Designing a nanobody against a Verrucomicrobiota translational machinery protein

The surface covered by this nanobody consists of a short strand and the helices and loops around it, with hydrophobic side chains, charged groups and exposed backbone lying close together. It belongs to our target, a translational machinery protein from a Verrucomicrobiota bacterium. All structures and effects described here are computed, not measured.

Target sequence: MKTQVGMWIDHREANIVFLSPAGERTRQIKSNVEKQLRRSGDSPSNERYETQMVPASDRRERGYMGHLANYYEEVFLSAHGADTVFIFGPGEAKGELRKQFQKRHFSERIVGFETADKMTPRQISEKVRNFYRTTPAILLGNGD

Starting nanobody: EVQLVESGGGLVQAGGSLRLSCVASGIILDENLLAWYRQPPGNERDWVATILMTRTKYADSVKGRFTVSRDNAKNTLYLQMNSLEPEDTATYYCWDVSRNIWGQGTLVTVSS

This is the structural model for those sequences.
């Protein structure tokens, strides 16, 4: 039985659609980048008014990159069991995910790769189903 | 409006060469799954070649004679056809597979 995957991905979230003979399943993975970029607390104390002016942007950026690396690994692990993967999205995130597949020697699983603007979950599912329904098997096979 | 427009077809003698172009407008071809198909007179469309990112694949009937490539600066997909045979006579179409967009085709006629 073949498992076919398609996903919309940006740096904030991945919306993953799994197609199999058993039906369609979906999963969302978030990068937590927004939570890490937020300033502290709903209730700042007086002890926290003194701000460290040493480059907070550099610390934030390093934390940001670390969380993105973990995010791309989590997305890869979620999809790496699939026989085929279709990756789409608006920016650089799809390229970063492709690098994760390359590192792990799974690049051949990628059967589609395209720029696509933000989409609703319903539109994402429709795009994935349409891709796999209309794409001839010869184009999806790695052995042929 | 998104369009794929093929060009470069024409009449050529057996053993000759042609280079087909497929220019995209309204989209960027980038690294998409793109394909060349051909439809011989009176027959169904047959797969010719595929390019995805840097990976290429060819139908057995054209392997070694045809080369698919992409020029991102010109937003153009190419098919270099060498050692043409009369059996290569067909209308050639480019296809952006994931977007399901076909060009209108360009006719190649190979005479003996």
């Amino acid at each position: 039985m073949k498992t076919q995957v398609g996903m919309w991905i940006d740096h904030r979230e991945a919306n993953i659609v799994f197609l199999s003979p058993a039906g369609e399943r979906t999963r969302q993975i978030k990068s937590n980048v927004e939570k890490q970029l937020r300033r502290s607390g709903d209730s700042p104390s007086n002890e926290r008014y003194e701000t460290q002016m040493v480059p907070a942007s550099d610390r934030r950026e390093r934390g940001y990159m670390g969380h993105l690396a973990n995010y791309y690994e989590e997305v890869f692990l979620s999809a790496h069991g699939a026989d085929t993967v279709f990756i789409f999205g608006p920016g650089e995130a799809k390229g970063e995910l492709r690098k994760q597949f390359q590192k792990r020697h799974f690049s051949e699983r990628i059967v589609g790769f395209e720029t696509a603007d933000k989409m609703t979950p319903r539109q994402i599912s429709e795009k994935v189903r349409n891709f796999y329904r209309t794409t001839p098997a010869i184009l999806l096979g790695n052995g042929d | 409006e998104v369009q794929l427009v093929e060009s470069g077809g024409g009449l050529v003698q057996a053993g000759g060469s042609l280079r087909l172009s497929c220019v995209a407008s309204g989209i960027i071809l980038d690294e998409n799954l793109l394909a060349w198909y051909r439809q011989p007179p009176g027959n169904e469309r047959d797969w010719v070649a595929t390019i995805l990112m840097t990976r290429t694949k060819y139908a057995d009937s054209v392997k070694g004679r045809f080369t698919v490539s992409r020029d991102n600066a010109k937003n153009t997909l190419y098919l270099q056809m060498n050692s043409l045979e009369p059996e290569d006579t067909a209308t050639y179409y480019c296809w952006d597979v994931s977007r399901n967009i076909w060009g209108q085709g360009t006719l190649v006629t190979v005479s003996s």

Numbering is sequential along each chain and follows no antibody scheme. Each step makes one substitution in the template, meaning the best binder so far.

We begin in CDR3 with aspartate in place of Ser98, which rests against target Phe86 and Phe131 and hydrogen-bonds to target Glu114. The prediction: a far worse binder. No reliable pose emerges, perhaps because aspartate brings extra bulk and a negative charge near that glutamate.

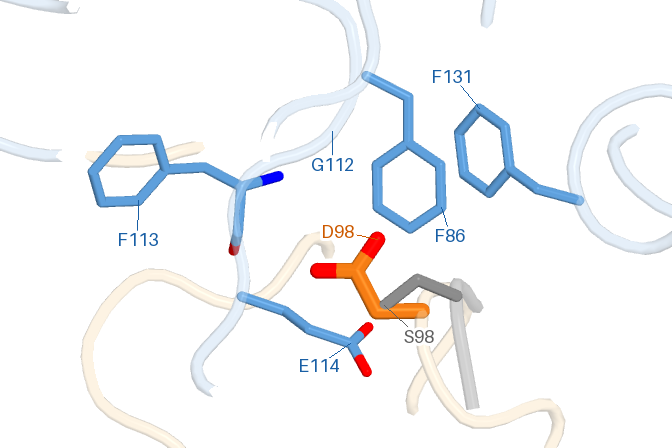
Aspartate (orange) in place of Ser98 (gray), overlaid on the template's pose, with target Phe86, Glu114 and Phe131 (blue). Throughout, dashed lines are the polar contacts of just the one model drawn; the text follows the consensus of the predictions, so the two can differ.

Next comes tyrosine in place of Lys57, a CDR2 residue that hydrogen-bonds to the target backbone at Ile138 and Gly141. This substitution is predicted to strongly disfavor binding. The complex becomes uncertain; a stiff ring may fit poorly where flexible lysine reached the backbone.

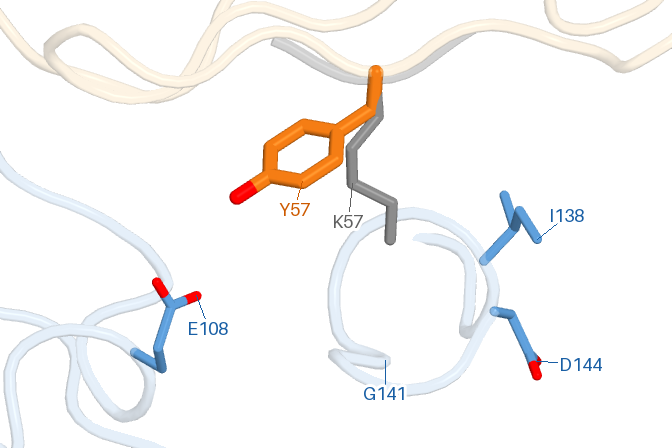
Tyrosine in place of Lys57, overlaid on the template's pose, with target Ile138 and Gly141.

Now consider serine in place of Leu52, which lies against target Val111 and Gly112 from CDR2. The variant is expected to lose much of its affinity. It cannot be placed with confidence, and small, polar serine probably leaves this nonpolar patch uncovered.

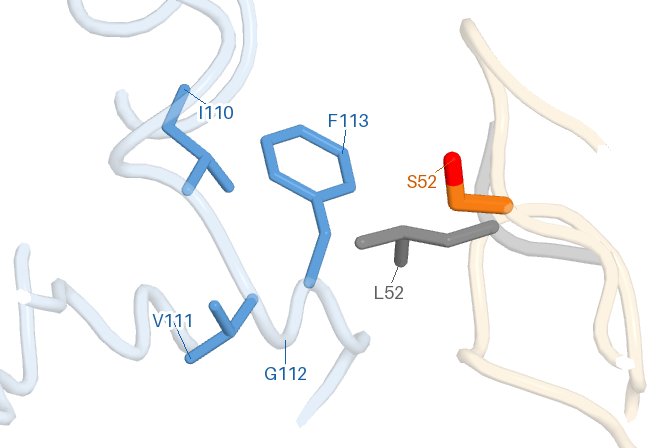
Serine in place of Leu52, overlaid on the template's pose, with target Val111 and Gly112.

Isoleucine in place of Lys57 revisits the residue bonded to target Ile138 and Gly141. The computed effect on binding is a large reduction, with no dependable pose. Both replacements remove a long, positively charged side chain, which suggests that reach or charge matters here.

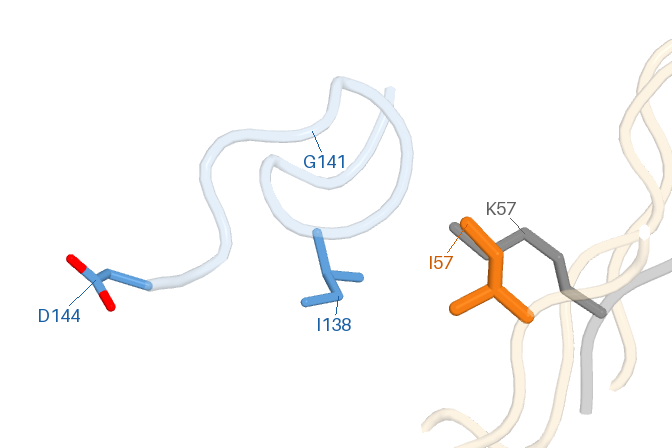
Isoleucine in place of Lys57, with target Ile138, Gly141 and Asp144.

In CDR1, take methionine in place of Asn32, which touches target Glu114. The modelled result: a much poorer binder. Its contacts are unresolved, though a long, nonpolar side chain may be an awkward neighbor for a carboxylate.

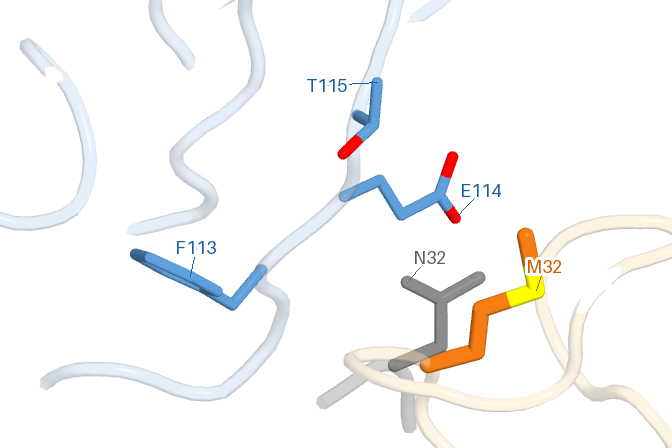
Methionine in place of Asn32, with target Phe113, Glu114 and Thr115.

One position along is phenylalanine in place of Leu33, whose partner is target Phe131. In the prediction, this heavily disfavors binding. No convincing arrangement is found; since both residues are hydrophobic, the ring's size or shape is the likely difficulty.

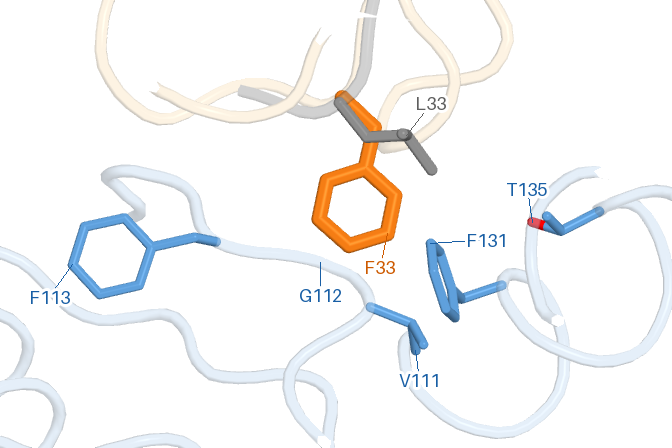
Phenylalanine in place of Leu33, overlaid on the template's pose, with target Phe131 and Thr135.

The next step puts asparagine in place of Arg55. This CDR2 arginine leans on target Glu108 and hydrogen-bonds to the target backbone at Ser107, Glu108 and Ile110. The variant is predicted to lose a great deal of affinity. Its pose is unsettled, and asparagine is probably too short to span those backbone groups.

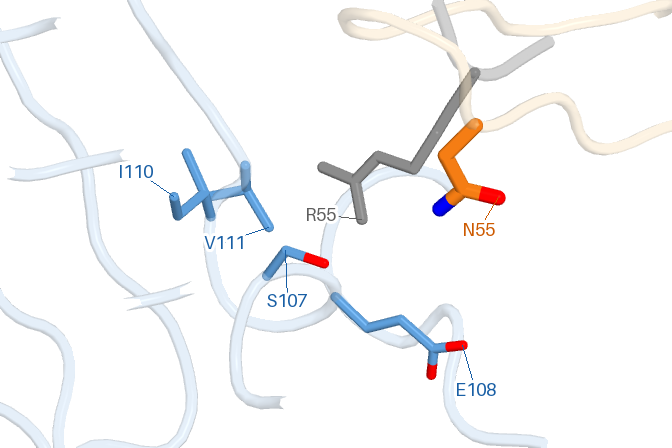
Asparagine in place of Arg55, with target Ser107, Glu108 and Ile110.

Still working from the starting design, take glycine in place of Ser98, the serine touching target Phe86, Glu114 and Phe131. The computed effect on binding is an improvement, and this variant becomes the template. Glycine only grazes target Glu114, Lys127 and Phe131, and the hydrogen bond is gone. Contacts do not explain the gain, but relief of crowding or a freer backbone might.

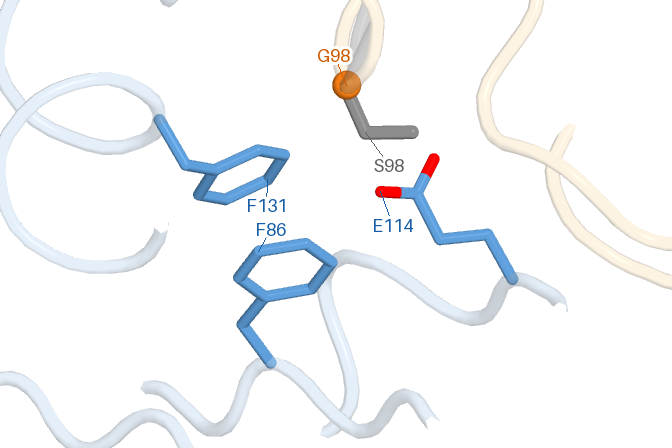
Glycine in place of Ser98, with target Phe86, Glu114 and Phe131.

In CDR2 we have phenylalanine in place of Met53, which sits among target Arg98, Ile110 and Phe113. The prediction: a better binder, so Phe53 joins Gly98 in the template. The partners stay the same. A flat, rigid ring may fill the space between them more snugly, and aromatic rings often pair well with arginine and with each other.

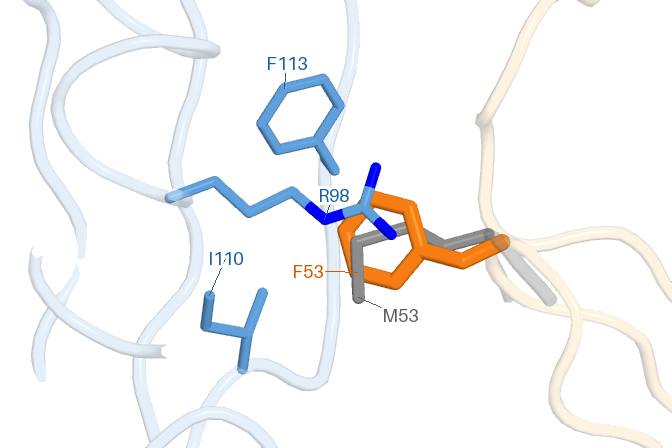
Phenylalanine in place of Met53, with target Arg98, Ile110 and Phe113.

Then comes isoleucine in place of Phe53, the ring contacting those same target residues. This is predicted to disfavor binding. Isoleucine keeps target Arg98 and Phe113 but loses Ile110, probably for lack of reach. A new hydrogen bond from binder Asp30 to target Thr115 apparently does not compensate.

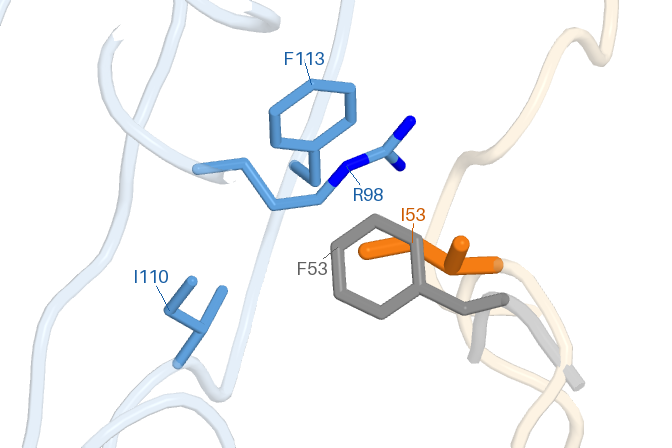
Isoleucine in place of Phe53, with target Arg98, Ile110 and Phe113.

Lysine in place of Leu33 returns us to the contact with target Phe131. The variant is expected to suffer a large loss of affinity. There is no trustworthy pose to inspect, but burying a charge beside that ring would plausibly be costly.

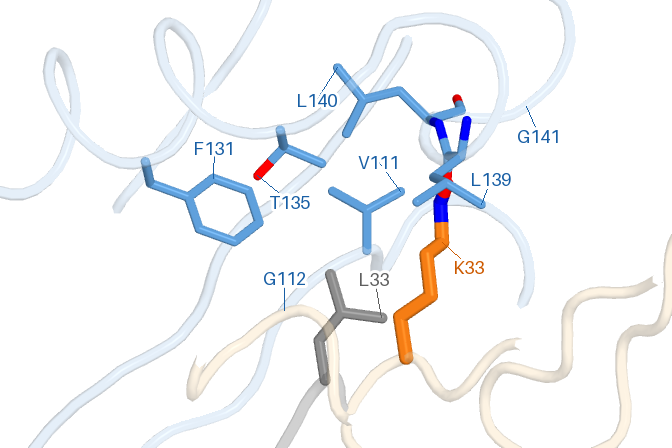
Lysine in place of Leu33, with target Phe131, Thr135 and Leu139.

At the same contact, consider glutamine in place of Leu33. Against the template, the modelled effect is a steep reduction in binding. Glutamine hydrogen-bonds to the backbone of target Leu139 but no longer rests on target Phe131. Taken together, the substitutions here suggest a need for both leucine's shape and its nonpolar character.

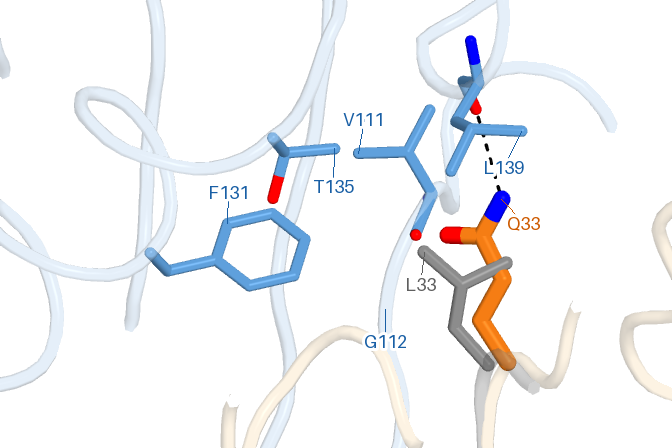
Glutamine in place of Leu33, with target Phe131 and Leu139.

Next is isoleucine in place of Asn32, the neighbor of target Glu114. The computed result: a worse binder. That contact survives, and binder Lys57 regains a hydrogen bond to the backbone of target Gly141, so contacts do not account for the decline. As with methionine, lost polarity may be responsible.

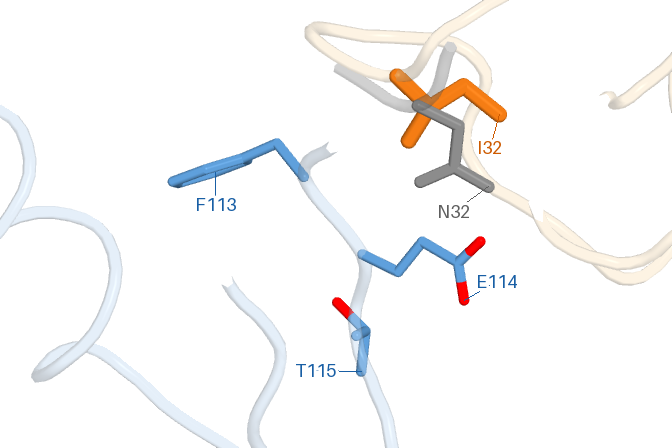
Isoleucine in place of Asn32, with target Phe113, Glu114 and Thr115.

Leucine in place of Phe53 changes the residue held among target Arg98, Ile110 and Phe113. The substitution disfavors predicted binding. Like isoleucine, leucine misses target Ile110 while keeping the other partners, suggesting that hydrophobicity without the ring's reach is less useful.

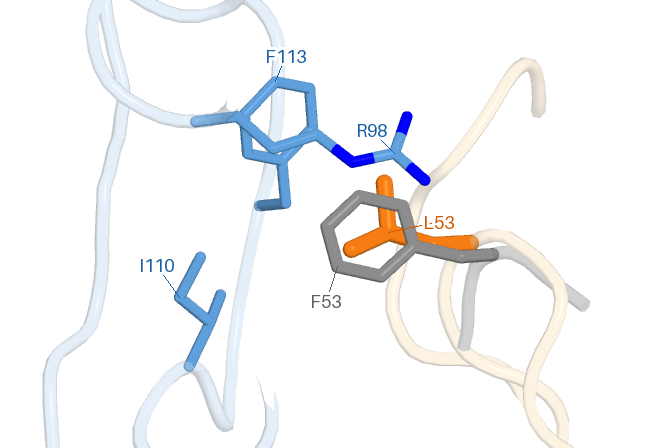
Leucine in place of Phe53, with target Arg98, Ile110 and Phe113.

In CDR3, take asparagine in place of Arg99, which in the template hydrogen-bonds to the backbone of target Thr115. The variant is predicted to lose affinity sharply. Asparagine instead makes a backbone hydrogen bond to target Glu114, and the salt bridge between binder Glu31 and target Arg98 disappears. Shortening this side chain may therefore shift the wider interface.

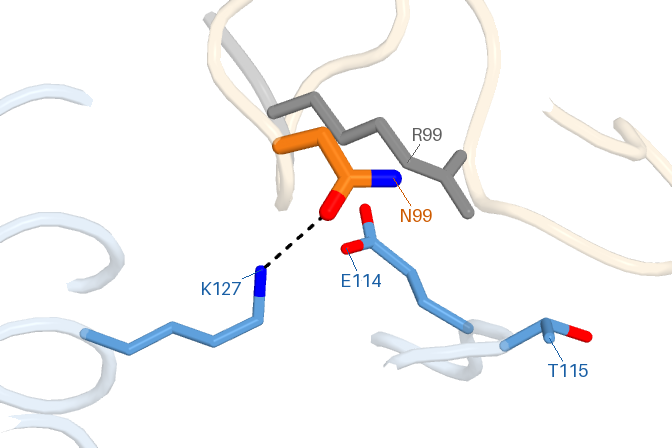
Asparagine in place of Arg99, with target Glu114, Thr115 and Lys127.

Now put asparagine in place of Phe53, whose ring meets target Arg98, Ile110 and Phe113. The expected effect on binding is a large reduction. No clear pose remains, and a short amide presumably supplies neither the bulk nor the nonpolar surface this site favors.

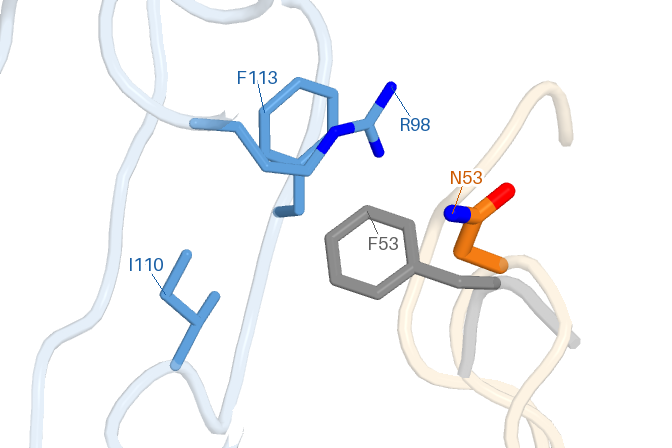
Asparagine in place of Phe53, with target Arg98, Ile110 and Phe113.

Consider phenylalanine in place of Gly98, which lightly brushes target Glu114, Lys127 and Phe131. The prediction: a far worse binder. The geometry is uncertain, but limited room would explain why glycine fares better than serine while aspartate and phenylalanine fare badly.

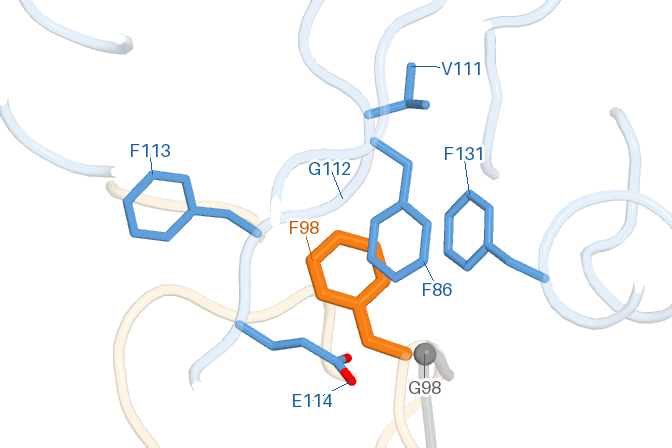
Phenylalanine in place of Gly98, overlaid on the template's pose, with target Phe86, Glu114 and Phe131.

The best design overall carries glycine in place of Ser98 and phenylalanine in place of Met53. Its interface is modelled with confidence, and it is predicted to bind far better than the starting nanobody.

Final nanobody: EVQLVESGGGLVQAGGSLRLSCVASGIILDENLLAWYRQPPGNERDWVATILFTRTKYADSVKGRFTVSRDNAKNTLYLQMNSLEPEDTATYYCWDVGRNIWGQGTLVTVSS

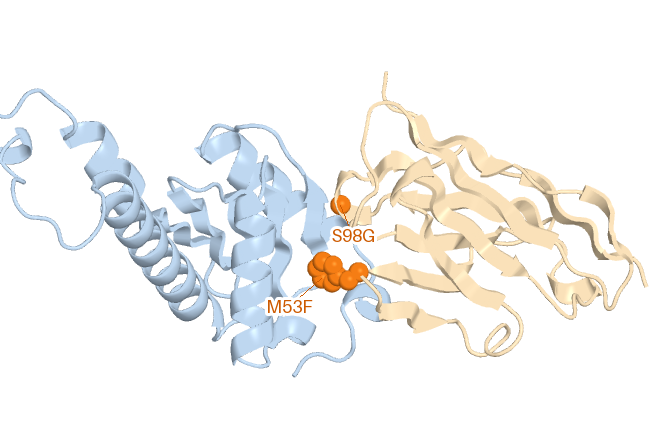
The final complex, with the target pale blue, the binder pale orange and the substituted positions, Phe53 and Gly98, as orange spheres.

What does this target want from a binder? The predictions favor a closely fitted hydrophobic center: an aromatic ring at binder position 53 against target Arg98, Ile110 and Phe113, leucine at 52 over target Val111 and Gly112, and leucine at 33 against target Phe131. Binder Trp47, Thr50, Trp95 and Val97 cover the target stretch from Thr135 to Leu139, although no step tests them.

Around this center, the predictions favor arginines at binder positions 55 and 99 to reach the target backbone, a small polar asparagine at 32, and glycine at 98. They also favor lysine at 57, though its hydrogen bonds are absent from the final model, and the untested binder Glu31 retains its salt bridge to target Arg98. They argue against bulk or negative charge at binder position 98, aromatic or polar residues at 33, small polar residues at 52 and 53, hydrophobic replacements at 32 and 57, and shortening either arginine.